Binder design against the chaperone NapD

The target is the chaperone NapD from Reinekea, possibly a single domain of it.

Target sequence: MKNAVKVTPRQEEEHIVSVIVHVLPEHRLSVIQGMAQLTGVEIVADDAQGKSVLLISAPTAREVMVQIEIIQAMDGVLSAAMIAHHTESADSLNETIETPEGLTVQVAEQ

Starting binder sequence: MPEEEEREERWRLIRELFALIGLFYLFLDIVYELLKEPGDNPEAIREILERPGEIGGRLIERLIEILREELEQ

Predicted structure:
């Protein structure tokens, strides 16, 4: 066991989202350049009509949302919509098996 | 570490899957726009028709890469 109390900061989970961005054609190239500078943002496809497919990944959901907000605020961006979201967590893999029993108790008390 | 390497490879496959989901969504969106009246501009119609082919090509390329990595195991 290496460094049993060592907490690997911000590596215990990963978030990935697929995002569709619609941009005014005249702003398309500048928006693409801006998005390419963002950490965790990959441009999967873009077209001349201003639609782009992105993958955004980050250690937390908040960081993903920050990137989406930055993109939404770029000049010429008409919309940026998340179409799919996945979370991978080390804690889930370490079998914090909260059984249906736990969820059932929560629902029953509500 | 083998666990870190295996996790990294799984994450890579997940990223490719989500890229495929995004491309497929865009492909369907383009096809849907083609089914709506494309308008009176013939050159715009040609561009709309070329977009599904380009996006479809990227879809197939990514799918082949995922399958190739599965076969290489």
């Amino acid at each position: 066991m290496k460094n049993a109390v060592k907490v690997t900061p911000r590596q215990e989970e990963e978030h990935i989202v697929s995002v569709i961005v619609h941009v005014l054609p005249e702003h398309r190239l500048s928006v693409i350049q801006g998005m390419a500078q963002l950490t965790g943002v990959e441009i999967v496809a873009d077209d001349a009509q201003g639609k782009s497919v992105l993958l955004i990944s980050a250690p937390t959901a908040r960081e993903v949302m920050v990137q989406i907000e930055i993109i939404q605020a770029m000049d010429g961006v008409l919309s940026a919509a998340m179409i799919a979201h996945h979370t991978e967590s080390a804690d889930s893999l370490n079998e914090t098996i909260e059984t249906p029993e736990g969820l059932t108790v929560q629902v029953a008390e509500q | 570490m083998p666990e870190e390497e295996e996790r990294e490879e799984r994450w890579r496959l997940i990223r490719e899957l989500f890229a495929l989901i995004g491309l497929f969504y865009l492909f369907l969106d383009i096809v849907y726009e083609l089914l709506k009246e494309p308008g009176d501009n013939p050159e715009a119609i040609r561009e709309i028709l070329e977009r599904p082919g380009e996006i479809g090509g990227r879809l197939i390329e990514r799918l082949i890469e995922i399958l190739r990595e599965e076969l290489e195991q």

Nothing here is measured in a lab; every structure and every effect is a computed prediction.

Against the starting design, p.Ile14Leu, p.Phe18Ile and p.Glu47Asp are predicted to give a better binder. The starting design cannot be placed reliably on NapD, but this variant can. In the binder's first helix, Ile18 lies against target Ile16, Val17, Ser18, Leu55, Ala84 and His86, and hydrogen-bonds to Ser18 through the backbone. Binder Leu14 meets target His86, while Asp47, in the second helix, grazes target Gln49. Isoleucine may fit this largely nonpolar patch better than a bulky ring, though no edit is tested alone. The variant becomes the working design.

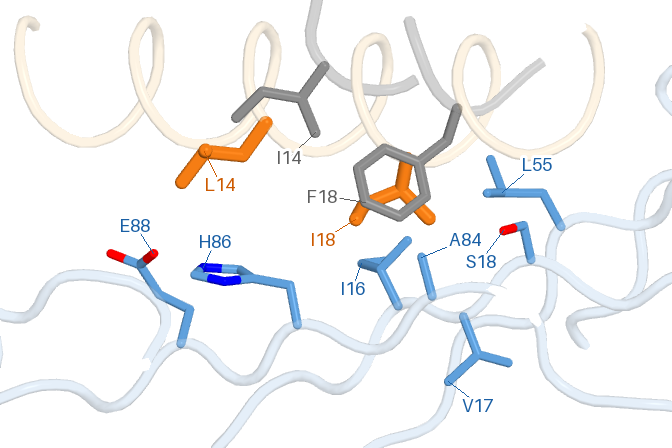
Binder edits p.Phe18Ile and p.Ile14Leu, with old side chains in gray, new ones in orange, and target residues including Ile16, Leu55 and His86 in blue. Dashes in these pictures mark polar contacts in a single prediction; a bond that most other predictions lack is treated as absent in the text.

Once p.Ile30Leu, p.Glu33Arg and p.Arg58Phe are introduced, predicted binding weakens and the binder's position becomes uncertain. In the working design, Ile30 touches target Asp47, Glu33 forms a salt bridge with target Lys51, and Arg58 hydrogen-bonds to the backbone of target Val44. Arginine at 33 could repel that lysine, and a phenylalanine side chain cannot make the hydrogen bond.

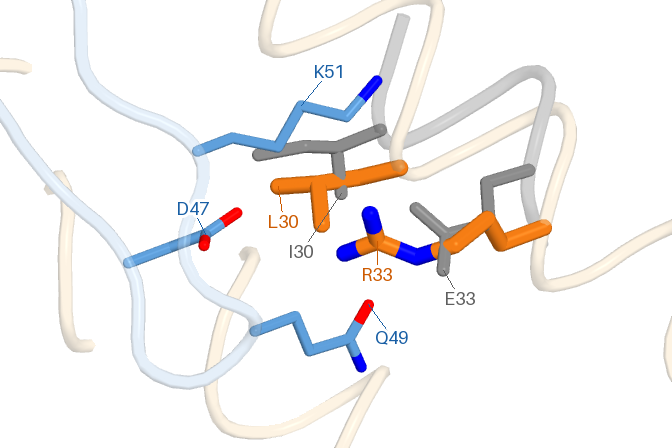
Edits p.Glu33Arg and p.Ile30Leu near target Asp47, Gln49 and Lys51.

The variant with p.Glu4Leu, p.Ala19Asp and p.Leu26Val is expected to underperform the working design by far, and has no reliable placement. Binder Glu4 has no lasting contact, but Ala19 sits against target Val44 and Leu55, and Leu26 against target Lys51 and Val53. Burying a charge at 19 or shortening the side chain at 26 could spoil that nonpolar fit.

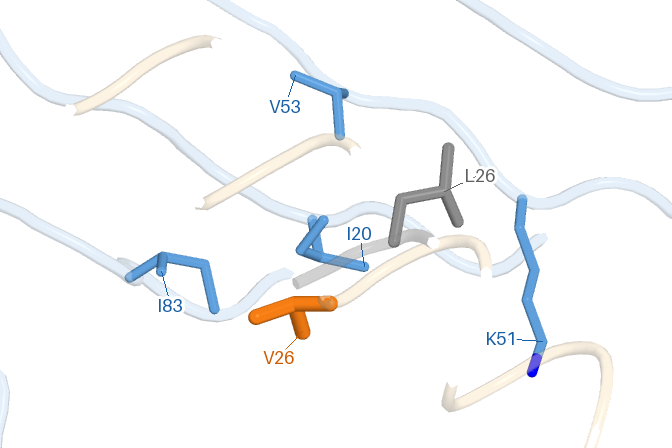
Edit p.Leu26Val, overlaid on the earlier design's pose, with target Ile20, Lys51 and Val53.

Against the working design, p.Leu14His, p.Ile18Tyr, p.Ile48Phe and p.Arg62Leu are predicted to leave a much poorer binder, with no trustworthy pose. Tyrosine may be too large for the site that binder Ile18 fills, and leucine at 62 cannot keep the salt bridge to target Glu42. Binder position 14, beside target His86, also turns more polar, while Ile48 has no contact to lose.

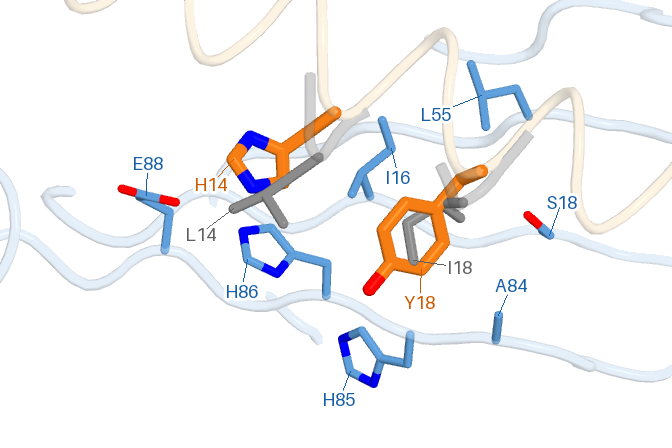
Edits p.Ile18Tyr and p.Leu14His with target Ile16, Ser18, Leu55 and His86.

With p.Leu23Phe, p.Ile30Val and p.Asp47Phe, modelled binding becomes much weaker and the pose is again unresolved. Binder Leu23 rests on target Val44, where a rigid ring may fit less well. The other edits shorten the residue touching target Asp47 and put a hydrophobic ring near target Gln49.

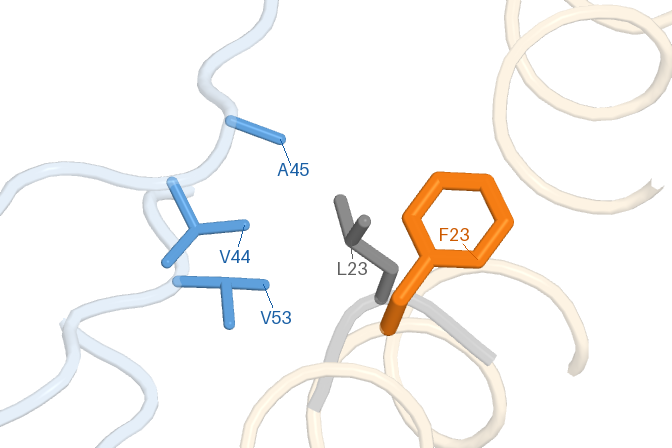
Edit p.Leu23Phe beside target Val44, Ala45 and Val53.

The variant with p.Trp11Arg, p.Leu14Ile, p.Asp29Glu and p.Pro52Ile is predicted to outbind the working design by a wide margin. Binder Trp11 lay against target Glu14 and Glu88; arginine suits this acidic patch and forms a salt bridge with Glu14. Binder Glu29, one carbon longer than aspartate, keeps the bridge to target Lys51, reaches target Ile20 and hydrogen-bonds to target His22. The restored Ile14 still meets target His86. Ile52 makes no steady contact, though removing proline may stabilize the binder's second helix. Credit cannot be divided, and all four edits enter the working design.

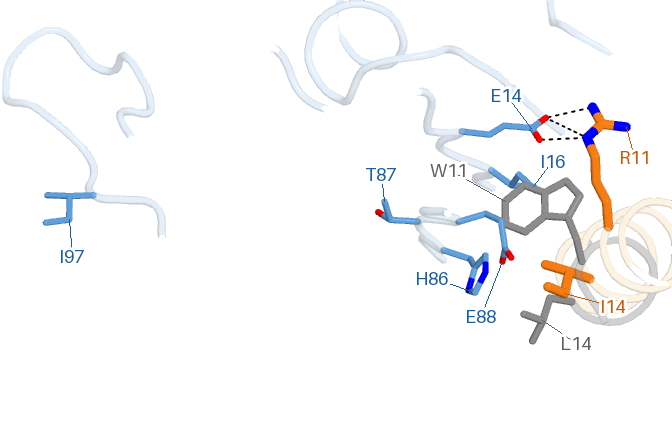
Edits p.Trp11Arg and p.Leu14Ile with target Glu14, His86 and Glu88.

Against the working design, p.Leu26Val, p.Arg51Pro and p.Arg62Gln are predicted to give a far poorer binder. Val26 keeps the leucine's neighbors and adds target Ile20. However, binder Arg51 loses its salt bridge to target Asp47 and its contact with target Gln49, and proline may distort the helix. Binder position 62 loses light contacts with target Glu42 and Val44.

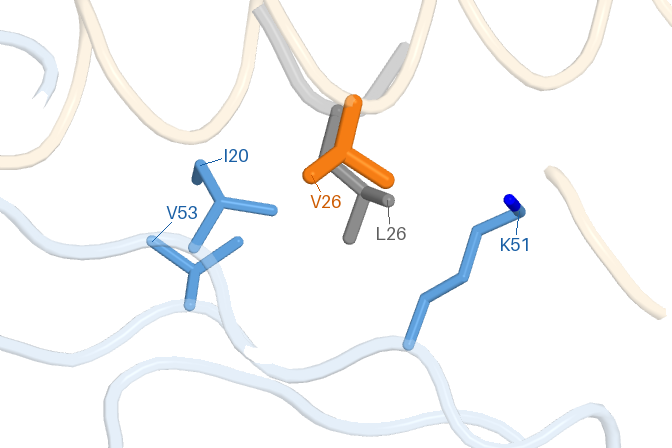
Edit p.Leu26Val with target Ile20, Lys51 and Val53.

Once p.Ala19Phe, p.Leu26Glu and p.Glu33Trp are introduced, computed binding is far weaker and the binder cannot be placed with confidence. Phenylalanine may crowd target Val44, glutamate brings a charge up to nonpolar target Val53, and tryptophan cannot form a salt bridge with target Lys51.

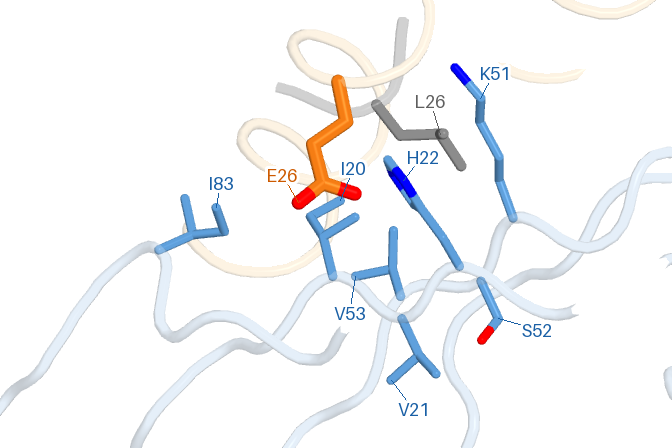
Edit p.Leu26Glu, overlaid on the earlier design's pose, with target Ile20, Lys51 and Val53.

The variant with p.Ile14Arg, p.Ile21Leu and p.Tyr25Gly roughly matches the working design in predicted binding. Arg14 still lies along target His86 and pairs with target Glu88, while binder Arg10 loses its own bridge to that glutamate, so one charge pair may simply replace another. Leu21 keeps the contact with target Ala84. Gly25 gives up the tyrosine's contact with target Ile83, suggesting that the ring is dispensable. The edits are not kept.

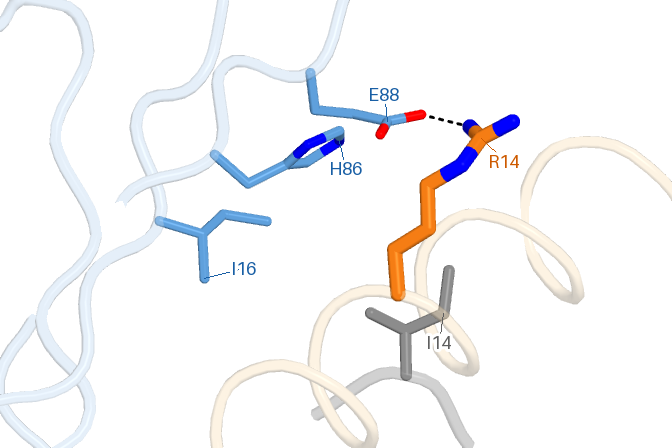
Edit p.Ile14Arg with target Ile16, His86 and Glu88.

Against the working design, p.Arg10Glu, p.Ile14Leu, p.Arg58Pro and p.Arg62Gln are expected to leave a much poorer binder. The charge reversal at binder position 10 removes the bridge to target Glu88, this time with no replacement. Pro58 only brushes target Ala45 and may disrupt its own helix, and Gln62 loses touch with NapD. Leu14 keeps target His86 and adds Ile16, making it a less likely cause.

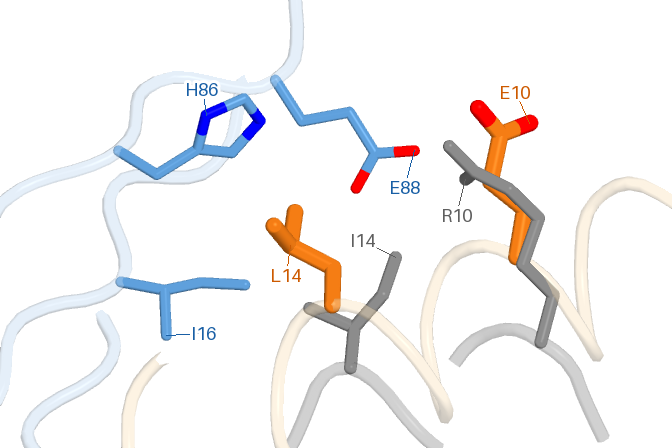
Edits p.Ile14Leu and p.Arg10Glu with target Ile16, His86 and Glu88.

With p.Tyr25Trp, p.Arg51Thr and p.Arg58Gln, predicted binding becomes weaker. Trp25 covers target Ile20 as well as Ile83, but the replacements for the two arginines no longer contact target Asp47, Gln49 or Ala45. Binder Glu29 also loses its bridge to target Lys51. The lost charge pairs may outweigh the added aromatic surface.

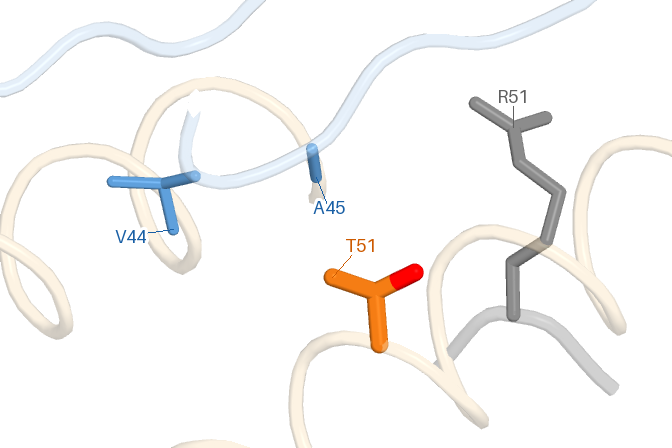
Edit p.Arg51Thr, with the old binder overlaid on the new pose, and target Val44 and Ala45.

The variant with p.Arg11His, p.Leu26Lys and p.Glu29Asp falls far short of the working design in modelled binding. His11 holds target Glu14 by a hydrogen bond in place of a salt bridge, and Asp29 keeps target Lys51 but loses Ile20 and His22. Lys26 pairs with target Asp47, while the bridges from binder Arg51 to that aspartate and from binder Glu33 to target Lys51 disappear. The new lysine seems to upset the existing charge network.

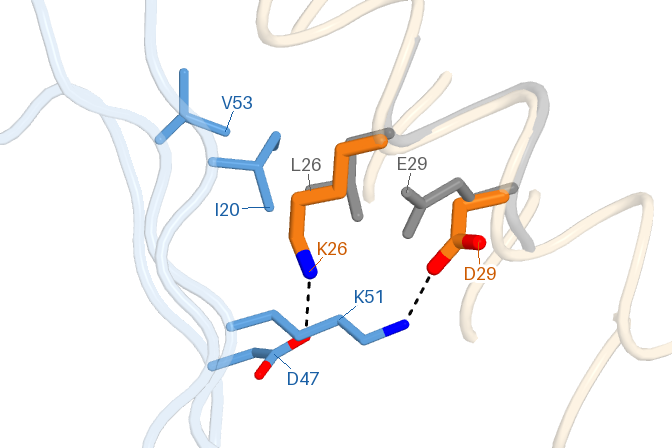
Edits p.Leu26Lys and p.Glu29Asp, with the old binder overlaid on the new pose, and target Ile20, Asp47, Lys51 and Val53.

Against the working design, p.Leu26Met, p.Glu29Phe and p.Asp47Glu are predicted to make a far poorer binder. Met26 keeps the leucine's contacts and adds target Asp47, while binder Glu47 gives up only a glancing contact with target Gln49. The likelier cost is Phe29, which rests on target Lys51 but can neither pair with its charge nor hydrogen-bond to target His22.

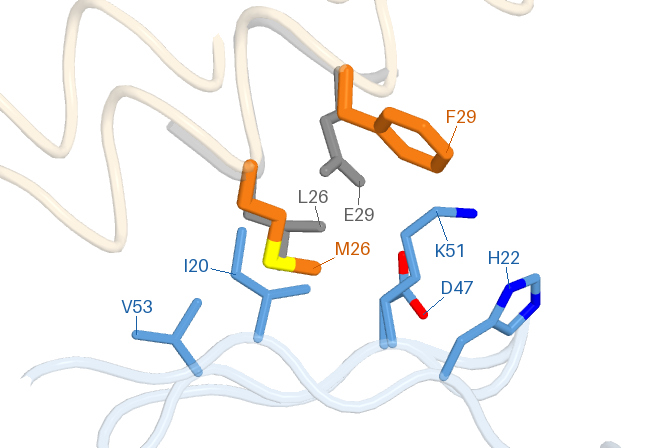
Edits p.Leu26Met and p.Glu29Phe with target His22, Asp47, Lys51 and Val53.

Once p.Arg10Met, p.Glu29Gln and p.Arg62Ser are introduced, expected binding is much weaker and no dependable pose remains. The edits remove the charges facing target Glu88, Lys51 and Glu42, respectively. Glutamine is nearly the same shape as glutamate, so any cost at binder position 29 probably comes from the missing charge.

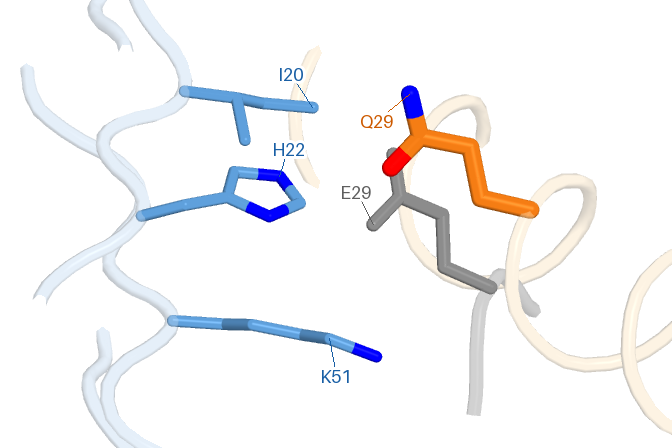
Edit p.Glu29Gln with target Ile20, His22 and Lys51.

The variant with p.Arg15Glu, p.Arg51Leu and p.Arg58Lys is predicted to underperform the working design badly. Binder Arg15 lays its aliphatic stem on target Ile16 and Leu55, while its tip forms a salt bridge with target Glu42 and a hydrogen bond with target Ser57. Glutamate keeps only the nonpolar contacts and may repel Glu42. Binder Leu51 and Lys58 also lose the arginines' contacts around target Asp47 and Ala45.

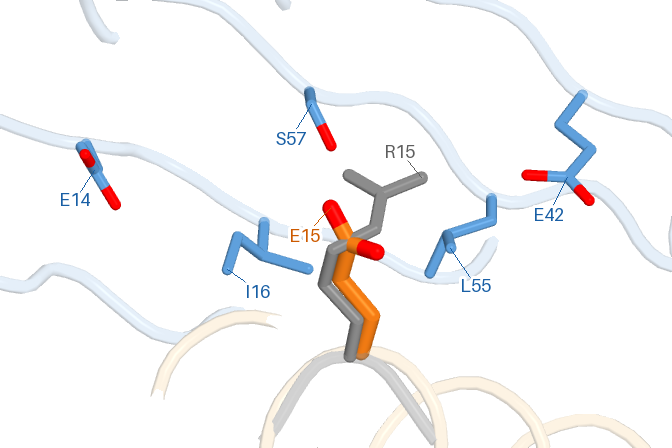
Edit p.Arg15Glu with target Ile16, Glu42, Leu55 and Ser57.

Against the working design, p.Leu20Ala, p.Leu35Ile and p.Gly39Lys are predicted to give a better binder. Positions 20 and 35 lie in the binder's first helix and 39 in a loop. None touches NapD steadily before or after, so contacts do not explain the gain. All three edits join the working design.

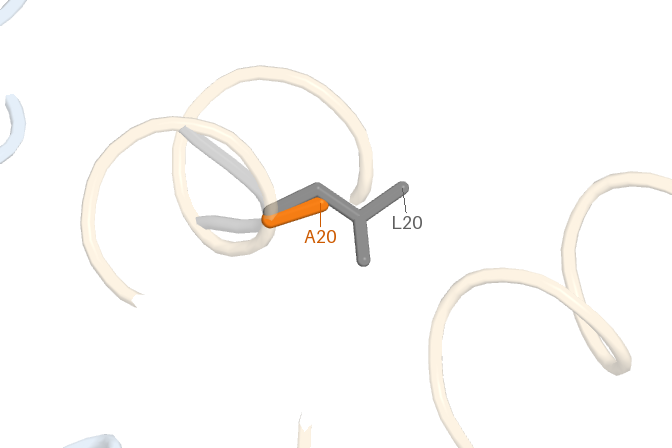
Edit p.Leu20Ala, with the old binder overlaid on the new pose and no target residue close enough to draw.

With p.Tyr25Val, p.Glu29Thr and p.Arg51Gln, computed binding becomes far weaker. Val25 still meets target Ile20 and Ile83, but the short, neutral Thr29 loses both target His22 and Lys51. Binder Gln51 stays on target Gln49 and offers target Asp47 only a hydrogen bond. The two missing salt bridges are the most plausible cause.

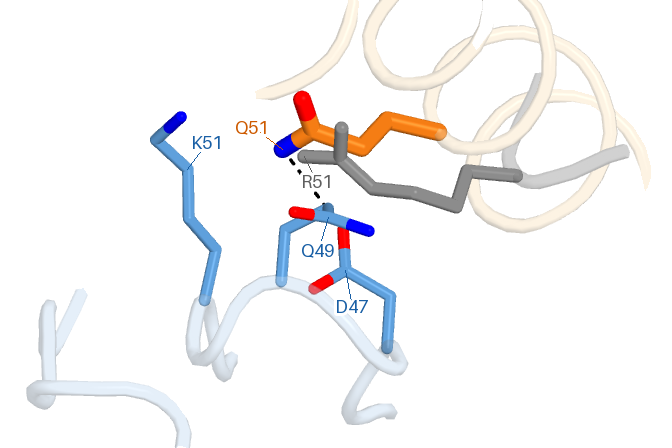
Edit p.Arg51Gln with target Asp47, Gln49 and Lys51.

The variant with p.Glu4Asp, p.Arg10Leu and p.Glu29Asp underperforms the working design in predicted binding. Binder position 4 stays off the interface, and Leu10 loses the bridge to target Glu88. Asp29 again pairs with target Lys51 but not His22, suggesting that length matters here as well as charge.

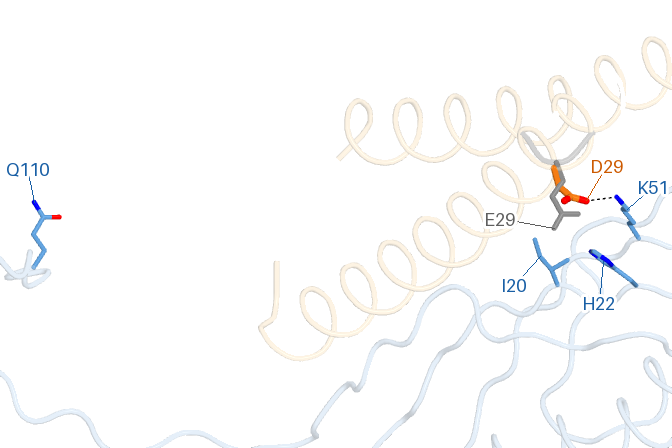
Edit p.Glu29Asp with target Ile20, His22 and Lys51.

Against the working design, p.Arg7Met, p.Ile21Val and p.Leu23Phe are predicted to leave a much poorer binder. Binder position 7 trades a faint contact with target Leu93 for one with Ser92, and Val21 keeps target Ala84. Phe23 extends from target Val44 onto Ala45, which binder Arg58 no longer touches. The ring may crowd this spot, but these small shifts do not fully explain so large a drop.

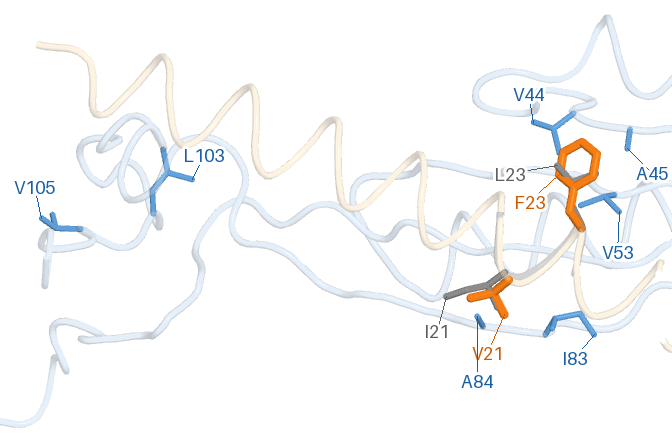
Edits p.Leu23Phe and p.Ile21Val with target Val44, Ala45, Ile83 and Ala84.

The best design overall is the working design that took on p.Leu20Ala, p.Leu35Ile and p.Gly39Lys. It also carries p.Trp11Arg, p.Phe18Ile, p.Asp29Glu, p.Glu47Asp and p.Pro52Ile. It is predicted to bind far better than the starting design, with a confidently modelled interface.

Final binder sequence: MPEEEEREERRRLIRELIAAIGLFYLFLEIVYELIKEPKDNPEAIRDILERIGEIGGRLIERLIEILREELEQ

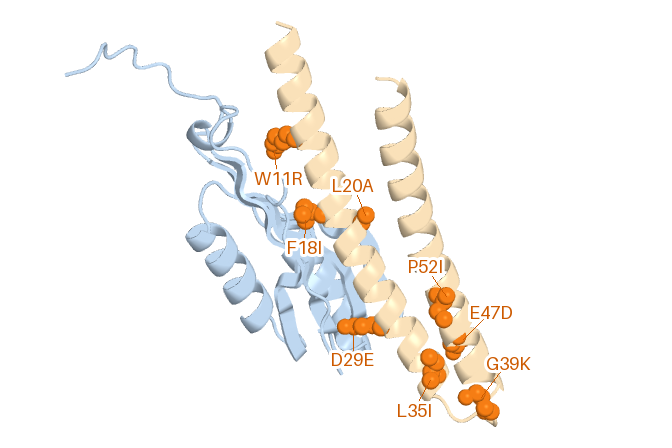
The final complex, with the target in pale blue, the binder in pale orange and side chains that differ from the start as orange spheres.

The predictions favor a helix that lays modestly sized nonpolar side chains across NapD's strands, although every edit was judged in combination with others. Binder Ile18 is the center, over target Ile16, Leu55 and Ala84. Binder Ala19 and Leu23 cover target Val44, and Leu26 covers target Val53. Binder positions 14, 21 and 25 appear more tolerant.

Around this core, the predictions favor long side chains of complementary charge. Binder arginines at 10, 11, 15, 51 and 62 pair with target Glu88, Glu14, Glu42, Asp47 and Glu42, respectively, and Arg58 rests on target Ala45. Binder glutamates at 29 and 33 pair with target Lys51, with Glu29 also reaching target His22. The changes to avoid are those seen in variants predicted to be weaker: aromatic rings at binder positions 18, 19 or 23, charges at 19 or 26, other replacements of Leu26, proline in the second helix, a shorter or neutral residue at 29, and removal or reversal of the paired charges.